# Mutational analysis of a nanobody against a PTS subunit IIA

The starting design was a nanobody (VHH) of 120 residues, modelled against subunit IIA of a phosphotransferase system (PTS) transporter from Lactobacillaceae. It had no well-defined placement on this target, so no initial contacts could be trusted. All structures and outcomes reported here are computed predictions, which are plausible but have not been verified by measurement.

Target sequence: MNNVANFVDVVTAFDIDADSKEEAIKAVITKLDAAGKLLDKEKFQADVFAREAELPTYIGFGFGLPHSQSDYVKDATIGIGKLTHPVEWNDGKKADFIFLIAVPYGGKENTHLKILANLSRLLMHDDFRDKLRSTSETEVRDLLMASQNPHRSE

Starting nanobody: DVQLVESGGGLVQPGGSLRLSCAASGDIDSINFAGWYRQAPGKQRELVATILDNGSADYADSVKGRFTISRDNAKNTVYLQMNSLRPEDTAVYYCNADIRPSSGSPGEYWGQGTLVTVSS

Here is the predicted structure of the unmutated complex.
Amino acid sequence: MNNVANFVDVVTAFDIDADSKEEAIKAVITKLDAAGKLLDKEKFQADVFAREAELPTYIGFGFGLPHSQSDYVKDATIGIGKLTHPVEWNDGKKADFIFLIAVPYGGKENTHLKILANLSRLLMHDDFRDKLRSTSETEVRDLLMASQNPHRSE
Amino acid sequence: DVQLVESGGGLVQPGGSLRLSCAASGDIDSINFAGWYRQAPGKQRELVATILDNGSADYADSVKGRFTISRDNAKNTVYLQMNSLRPEDTAVYYCNADIRPSSGSPGEYWGQGTLVTVSS
């Protein structure tokens, strides 16, 4: 199993005051672009919305995982967004926490799938979700990076 | 107790199709996340397809457009439809799922693997 933590950057966007899923996703993408992770902000945004429109990326417990493998991503990055209030994500279910996954094409070993699988497994655990929701923006990056260690702390 | 049981592997010619099944047995409340992995001889195990409980699916580049992951929640079964098979698809295929039993804590489960051989 590859060590995803060594190849994935983390960018944070807390206190997002959005009224819709689309606004929330845009706010996280703006932070990714400001951090130099995107080659074309608008085209990457379109790729993420196209993927979300196939089926919503709601994973339960108030979490969304909007994502795209895209020509317009420079470096594989997870954008961690926390909203000030929940917004509609999937058929009446709301999310207030986002893991936006940005991965370039041509990456080795299907990095986007590895990130999705690892995050999905972490987010199924009550103790991890509780840590996420109680942690600060400066700490959440370290929490996720530690959880992506090749030994997968539990 | 809870087990994942794979079936549907076999020998097929290039360009052919196979459908793999992964049935979860036991007293199961839900399957939350599932994926298909494969391991070719001498290679590391790789994730080829994932599916969320609502059917939202994602694929490895090498199989996108040829493979389709799906699920039937009433049967607690996950499928991998493999079309346009190539010799490089030869591998043991494993299913993996996060399963919530009817009683007890959710856990990660693996199937035993099913061999797919693509050869002329």

Residues were numbered sequentially along each chain, without an antibody numbering scheme. Each step introduced one mutation into the current lead, the best design up to that point, and was judged against it.

## 1. L52V

When L52V was introduced into CDR2, the predicted verdict for binding was impairment. Valine is shorter than leucine and branches closer to the backbone, but neither design had a reliable pose, so the loss could not be traced to a contact. The starting design remained the current lead.

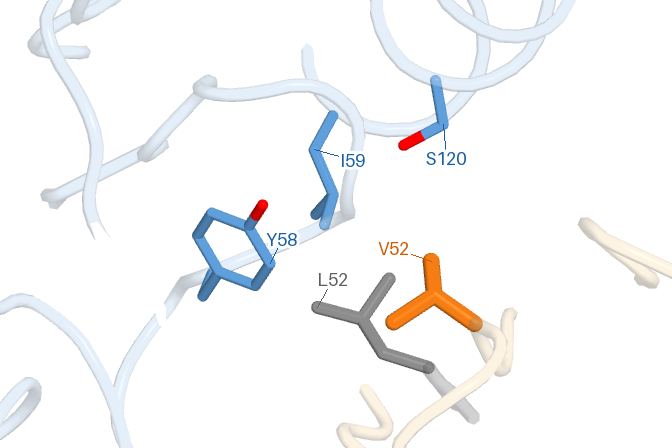
L52V near target Tyr58, Ile59 and Ser120, with the old side chain gray, the new one orange and target residues blue, as in all the close-ups. Each close-up shows one of several predicted models, with close polar atoms joined by dashes; the text goes by what most predictions agree on, which may be fewer bonds.

## 2. L52T

Binding-wise, the L52T variant was predicted to be impaired. Threonine resembles valine in shape but carries a hydroxyl, and it too left the placement uncertain. Together the two steps suggested that a short, β-branched side chain suited this position poorly, whether polar or not. Leu52 was kept.

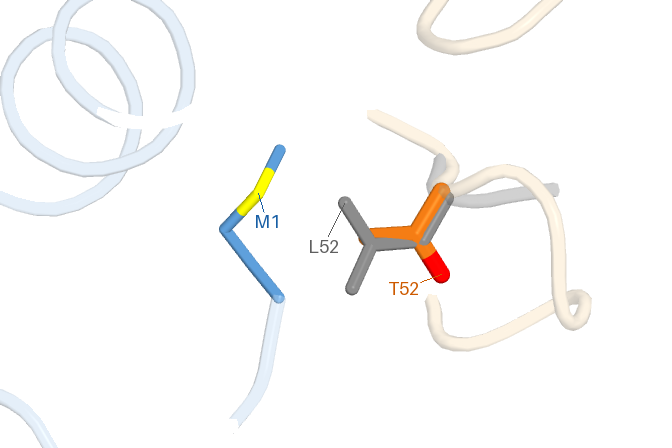
L52T with target Met1, the old binder laid onto the new pose.

## 3. D98R

D98R was tried in CDR3, and binding to the target dropped, according to the model. The mutation reversed a charge and lengthened the side chain. With no dependable pose before or after, the two effects could not be separated, and the nanobody retained Asp98.

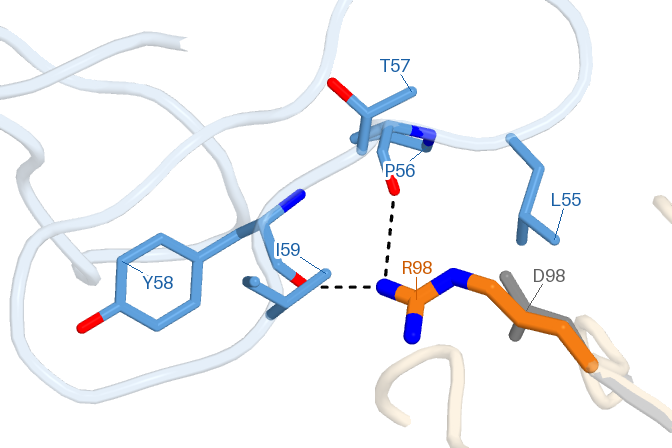
D98R with target Leu55 to Ile59, the old binder laid onto the new pose.

## 4. F33Y

With F33Y engineered into CDR1, the target was expected to find the nanobody a looser partner. Tyrosine adds a hydroxyl to the ring, which is costly to bury without a hydrogen-bond partner. The pose remained unresolved, however, so no contact confirmed that explanation. The mutation was discarded.

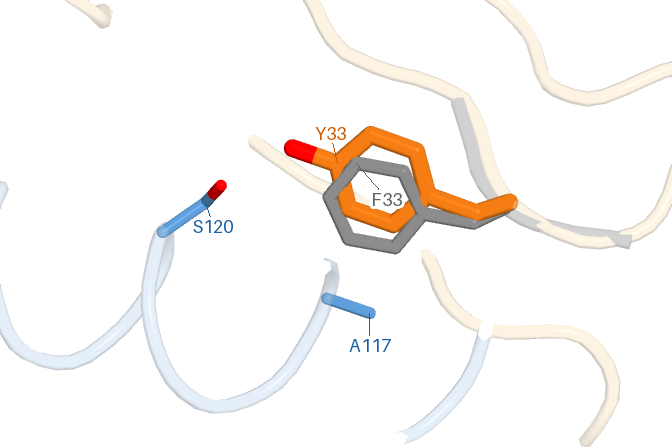
F33Y with target Ala117 and Ser120, the old binder laid onto the new pose.

## 5. E108Y

Weaker binding to the target was computed for E108Y. Exchanging this CDR3 acid for a bulky, neutral ring still gave no trustworthy placement, and so no structural explanation. The starting design stayed in the lead.

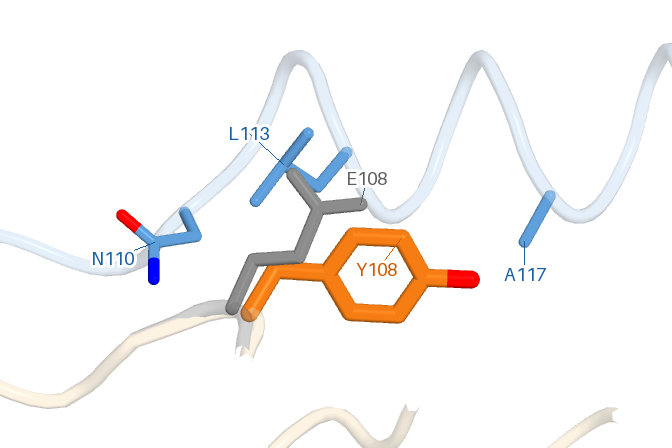
E108Y with target Asn110, Leu113 and Ala117, the old binder laid onto the new pose.

## 6. E108D

For the E108D variant, binding was expected to increase greatly relative to the current lead. The previously unplaced nanobody now adopted a defined pose, in which its Asp108 formed a salt bridge with Arg121 on a target helix. Aspartate has the charge of glutamate but is shorter by one methylene. Since the larger tyrosine had fared poorly, compactness may have been what mattered. This variant became the current lead.

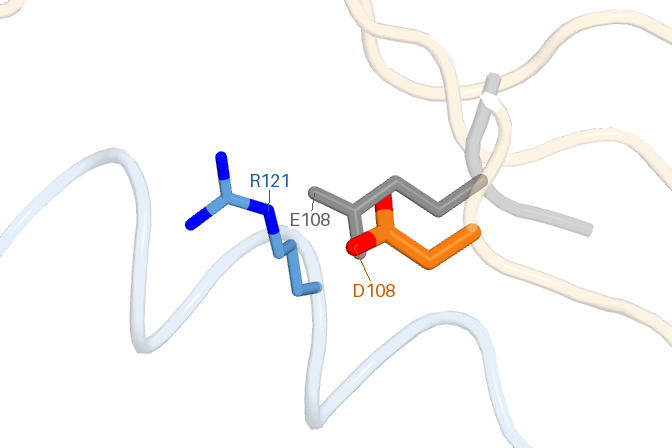
E108D beside target Arg121.

## 7. Y59R

When Y59R was introduced into CDR2, the predicted verdict was severe impairment. The backbone of the nanobody's Tyr59 had hydrogen-bonded to target His112, and with arginine the pose became unreliable. Arginine has the same backbone groups, so the cause presumably lay in the side chain: the ring may have supported the local structure, or the new charge may have been unwelcome. Tyr59 was retained.

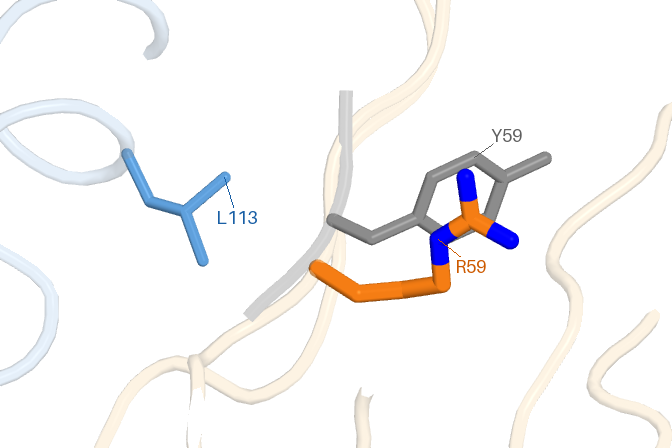
Y59R near target Leu113.

## 8. F33Y

Binding-wise, F33Y, this time made alongside Asp108, was predicted to be strongly impaired. The nanobody's Phe33 had rested against Ala117 and Ser120 of the target helix, whereas the tyrosine variant could not be placed with confidence. A ring lying close against such small residues may have left no room for a hydroxyl. The result agreed in direction with step 4, and Phe33 stayed.

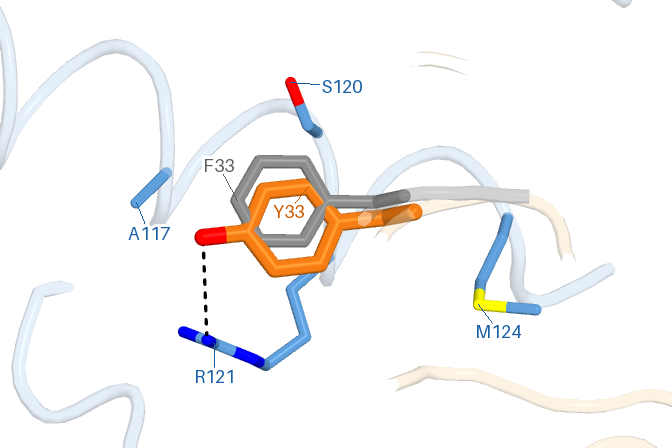
F33Y with target Ala117, Ser120, Arg121 and Met124.

## 9. L52F

L52F was tried next, and modelled binding rose sharply. The nanobody's Leu52 had touched Thr57 and Ile59 in a target loop. Phenylalanine kept those contacts and extended to target Tyr58, Leu65 and His67. CDR1 shifted too: Phe33 gained packing against target Ile59 and Leu116, while Asn32 left target Met124 and hydrogen-bonded to the backbone of Ile59.

The larger ring probably filled a mostly nonpolar patch that leucine had covered only in part, a reading consistent with the poorer results for valine and threonine. L52F joined E108D in the current lead.

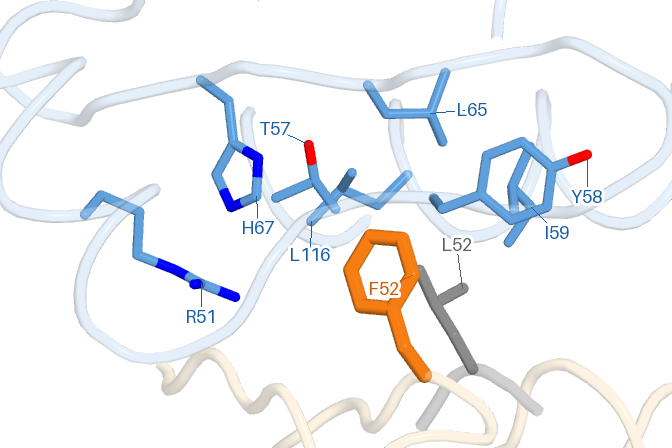
L52F among target Arg51, Thr57, Tyr58, Ile59, Leu65, His67 and Leu116.

## 10. D58E

With D58E engineered into CDR2, the target was expected to find the nanobody a much looser partner. Asp58 had formed a salt bridge with target Arg51, hydrogen-bonded to His67 and packed against both His67 and Leu116. Glutamate preserved the charge, yet no reliable pose survived. Its extra methylene probably pushed the carboxylate out of register with these partners. The mutation was rejected.

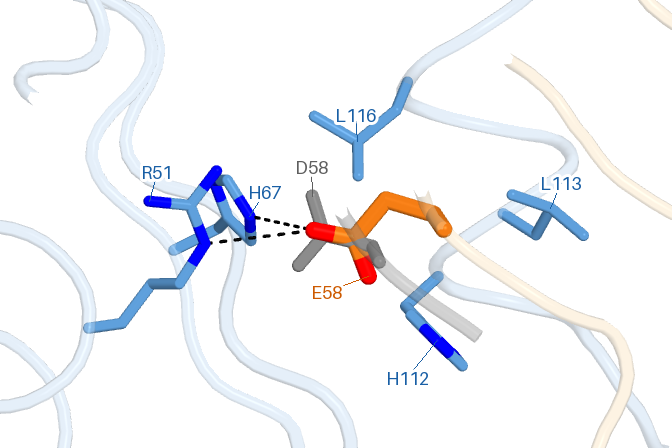
D58E with target Arg51, His67, His112, Leu113 and Leu116.

## 11. G107D

Tighter binding to the target was computed for G107D. Both glycine and aspartate at this CDR3 position only grazed target Met124, so the contacts did not explain the gain. Aspartate may have restrained the loop, or added favorable charge near the target's Arg121. G107D was carried forward with E108D and L52F.

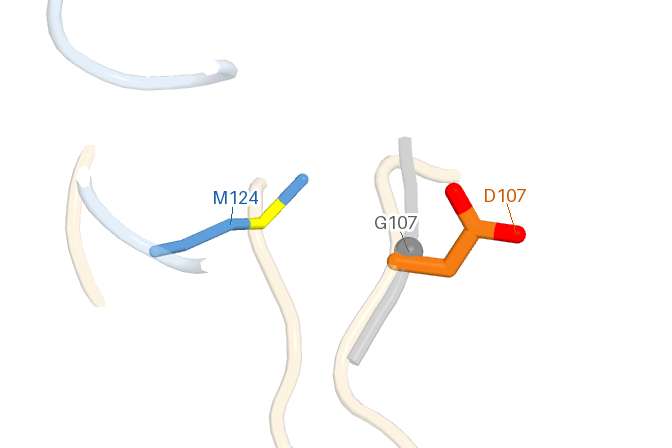
G107D beside target Met124.

## 12. N54S

For the N54S variant, binding was expected to decrease greatly relative to the current lead. Serine at this CDR2 position kept the hydrogen bond that asparagine had made to the backbone of target Pro56, and the nanobody's Asp53 even gained a salt bridge with target Lys93. Elsewhere, however, the nanobody's Phe33 lost its packing on target Ala117, and framework Asp61 lost its hydrogen bond to target Gln69. The shorter side chain may have kept its local bond at the cost of shifting the wider interface. Asn54 was kept.

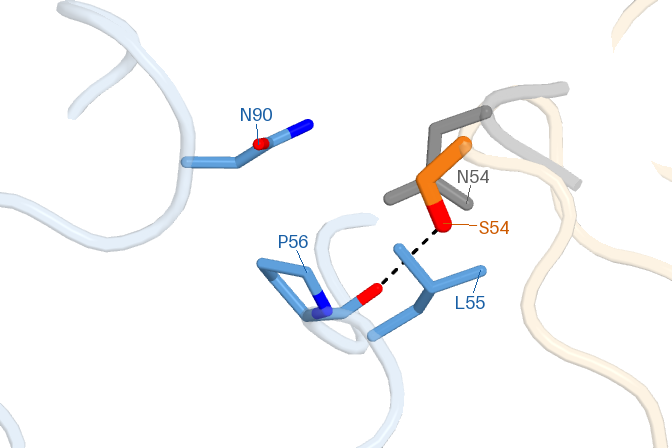
N54S with target Leu55, Pro56 and Asn90.

## 13. F52Y

When F52Y was introduced, the predicted verdict was severe impairment. Tyrosine stayed against target Ile59 and hydrogen-bonded to Ser120, but gave up Thr57, Tyr58, Leu65 and His67. The nanobody's Asn32 also lost its bond to the target Ile59 backbone, and Phe33 lost its packing on Ile59 and Leu116. Satisfying the hydroxyl apparently drew the ring out of its nonpolar seat, undoing the contacts gained in step 9. Phe52 remained.

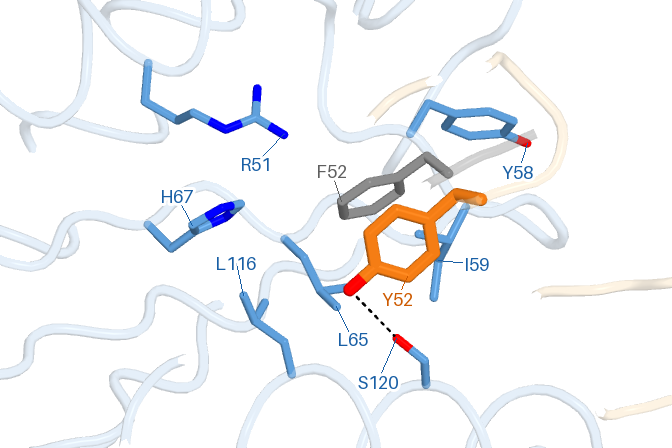
F52Y with target Tyr58, Ile59, Leu65, His67, Leu116 and Ser120.

## 14. D108A

Binding-wise, the D108A variant was predicted to be essentially unchanged. The nanobody's Asp108 had packed against target Arg121 and formed a salt bridge with it, whereas alanine made only marginal contact. The salt bridge was thus dispensable in this background, perhaps because the neighboring Asp107 now supplied negative charge. Across glutamate, tyrosine, aspartate and alanine, small size matched the results better than charge did, although the backgrounds differed. The current lead kept Asp108.

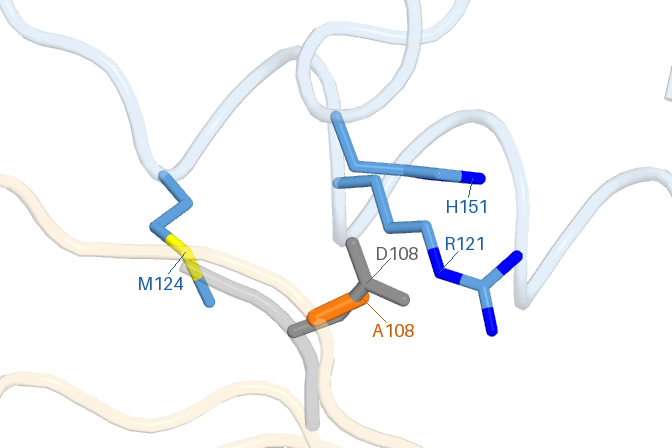
D108A with target Arg121, Met124 and His151.

## 15. A57Y

A57Y was tried in CDR2, and binding fell steeply in the model. The backbone of the nanobody's Ala57 had hydrogen-bonded to target Arg51, and the tyrosine variant had no dependable pose. A large ring probably obstructed the close approach that this bond required. Ala57 was retained.

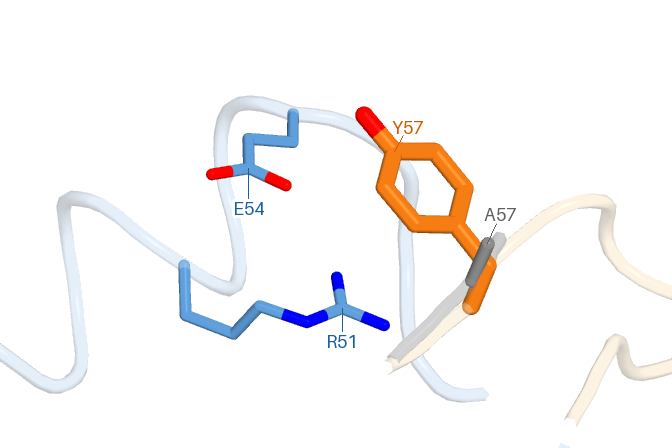
A57Y with target Arg51 and Glu54, the variant laid onto the earlier design's pose.

## 16. N54K

With N54K engineered into the nanobody, the target was expected to find it a far looser partner. Lysine lost the hydrogen bond to the target Pro56 backbone and only brushed Leu55 and Asn90. The nanobody's Phe33 gained contact with target Arg121 but left Ile59 and Leu116, and Asn32 lost its bond to the Ile59 backbone. Since shorter and longer replacements both disturbed CDR1, asparagine appeared to have the geometry needed to hold the pose, and it stayed.

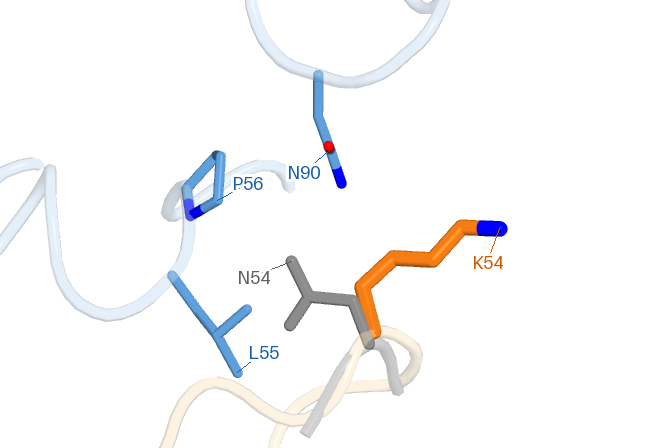
N54K with target Leu55, Pro56 and Asn90.

## 17. N32T

Roughly unaltered binding was computed for N32T. Threonine at this CDR1 position gave up the hydrogen bond from Asn32 to the target Ile59 backbone and only skimmed Ile59 and Ser120. That bond therefore seemed to contribute little by itself, suggesting that its loss was not the main problem in steps 13 and 16. The current lead kept Asn32.

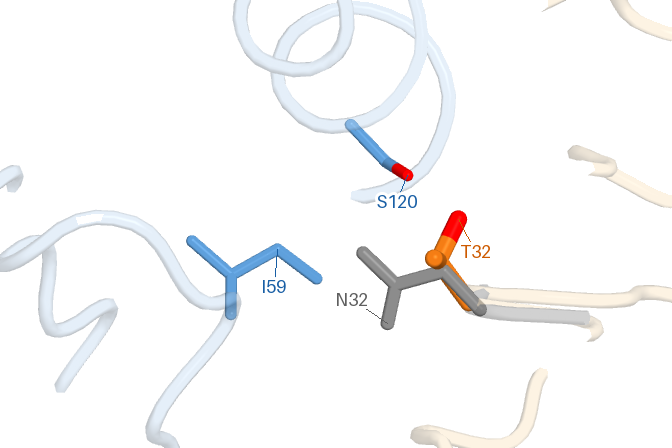
N32T with target Ile59 and Ser120.

## The resulting design

The best design combined L52F, G107D and E108D. It had a confidently modelled interface and was predicted to bind far better than the starting nanobody.

Final nanobody: DVQLVESGGGLVQPGGSLRLSCAASGDIDSINFAGWYRQAPGKQRELVATIFDNGSADYADSVKGRFTISRDNAKNTVYLQMNSLRPEDTAVYYCNADIRPSSGSPDDYWGQGTLVTVSS

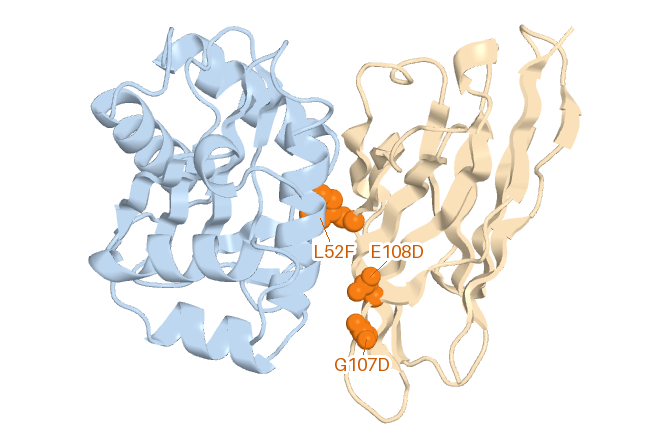
The whole final complex, with the target pale blue, the binder pale orange and the side chains that differ from the start as orange spheres.

## What the predictions favored

The predictions favored an interface carried by CDR2 and supported by Phe33 of CDR1. Nanobody position 52 called for a large nonpolar ring against target Thr57, Tyr58, Ile59, Leu65 and His67. Position 33 called for another, spanning target Ile59, Leu116, Ala117 and Ser120. Phenylalanine was preferred to tyrosine at both.

The surrounding CDR2 contacts appeared to demand precise geometry. The model preferred Asp58 against target Arg51 and His67, Asn54 at the target Pro56 backbone, a small Ala57 beside target Arg51, and Tyr59 with its backbone bonded to target His112. In CDR3, near target Ser120, Arg121 and Met124, it favored aspartate at positions 98 and 107 and a compact residue at 108. Neither the salt bridge at 108 nor the hydrogen bond at 32 seemed essential.

Other contacts went untested. Nanobody Ser56 hydrogen-bonded to target Arg51 and the Leu55 backbone, framework Leu47 packed against target Leu113 and Lys114, and framework Glu46 lay close to the like-charged target Glu109.

The changes that the predictions advised against were hydroxyls on the two phenylalanine rings, short branched residues at 52, serine at 54, bulk at 57 or 108, and a longer acid at 58. Positive side chains, tried at 54, 59 and 98, lowered predicted binding in every case.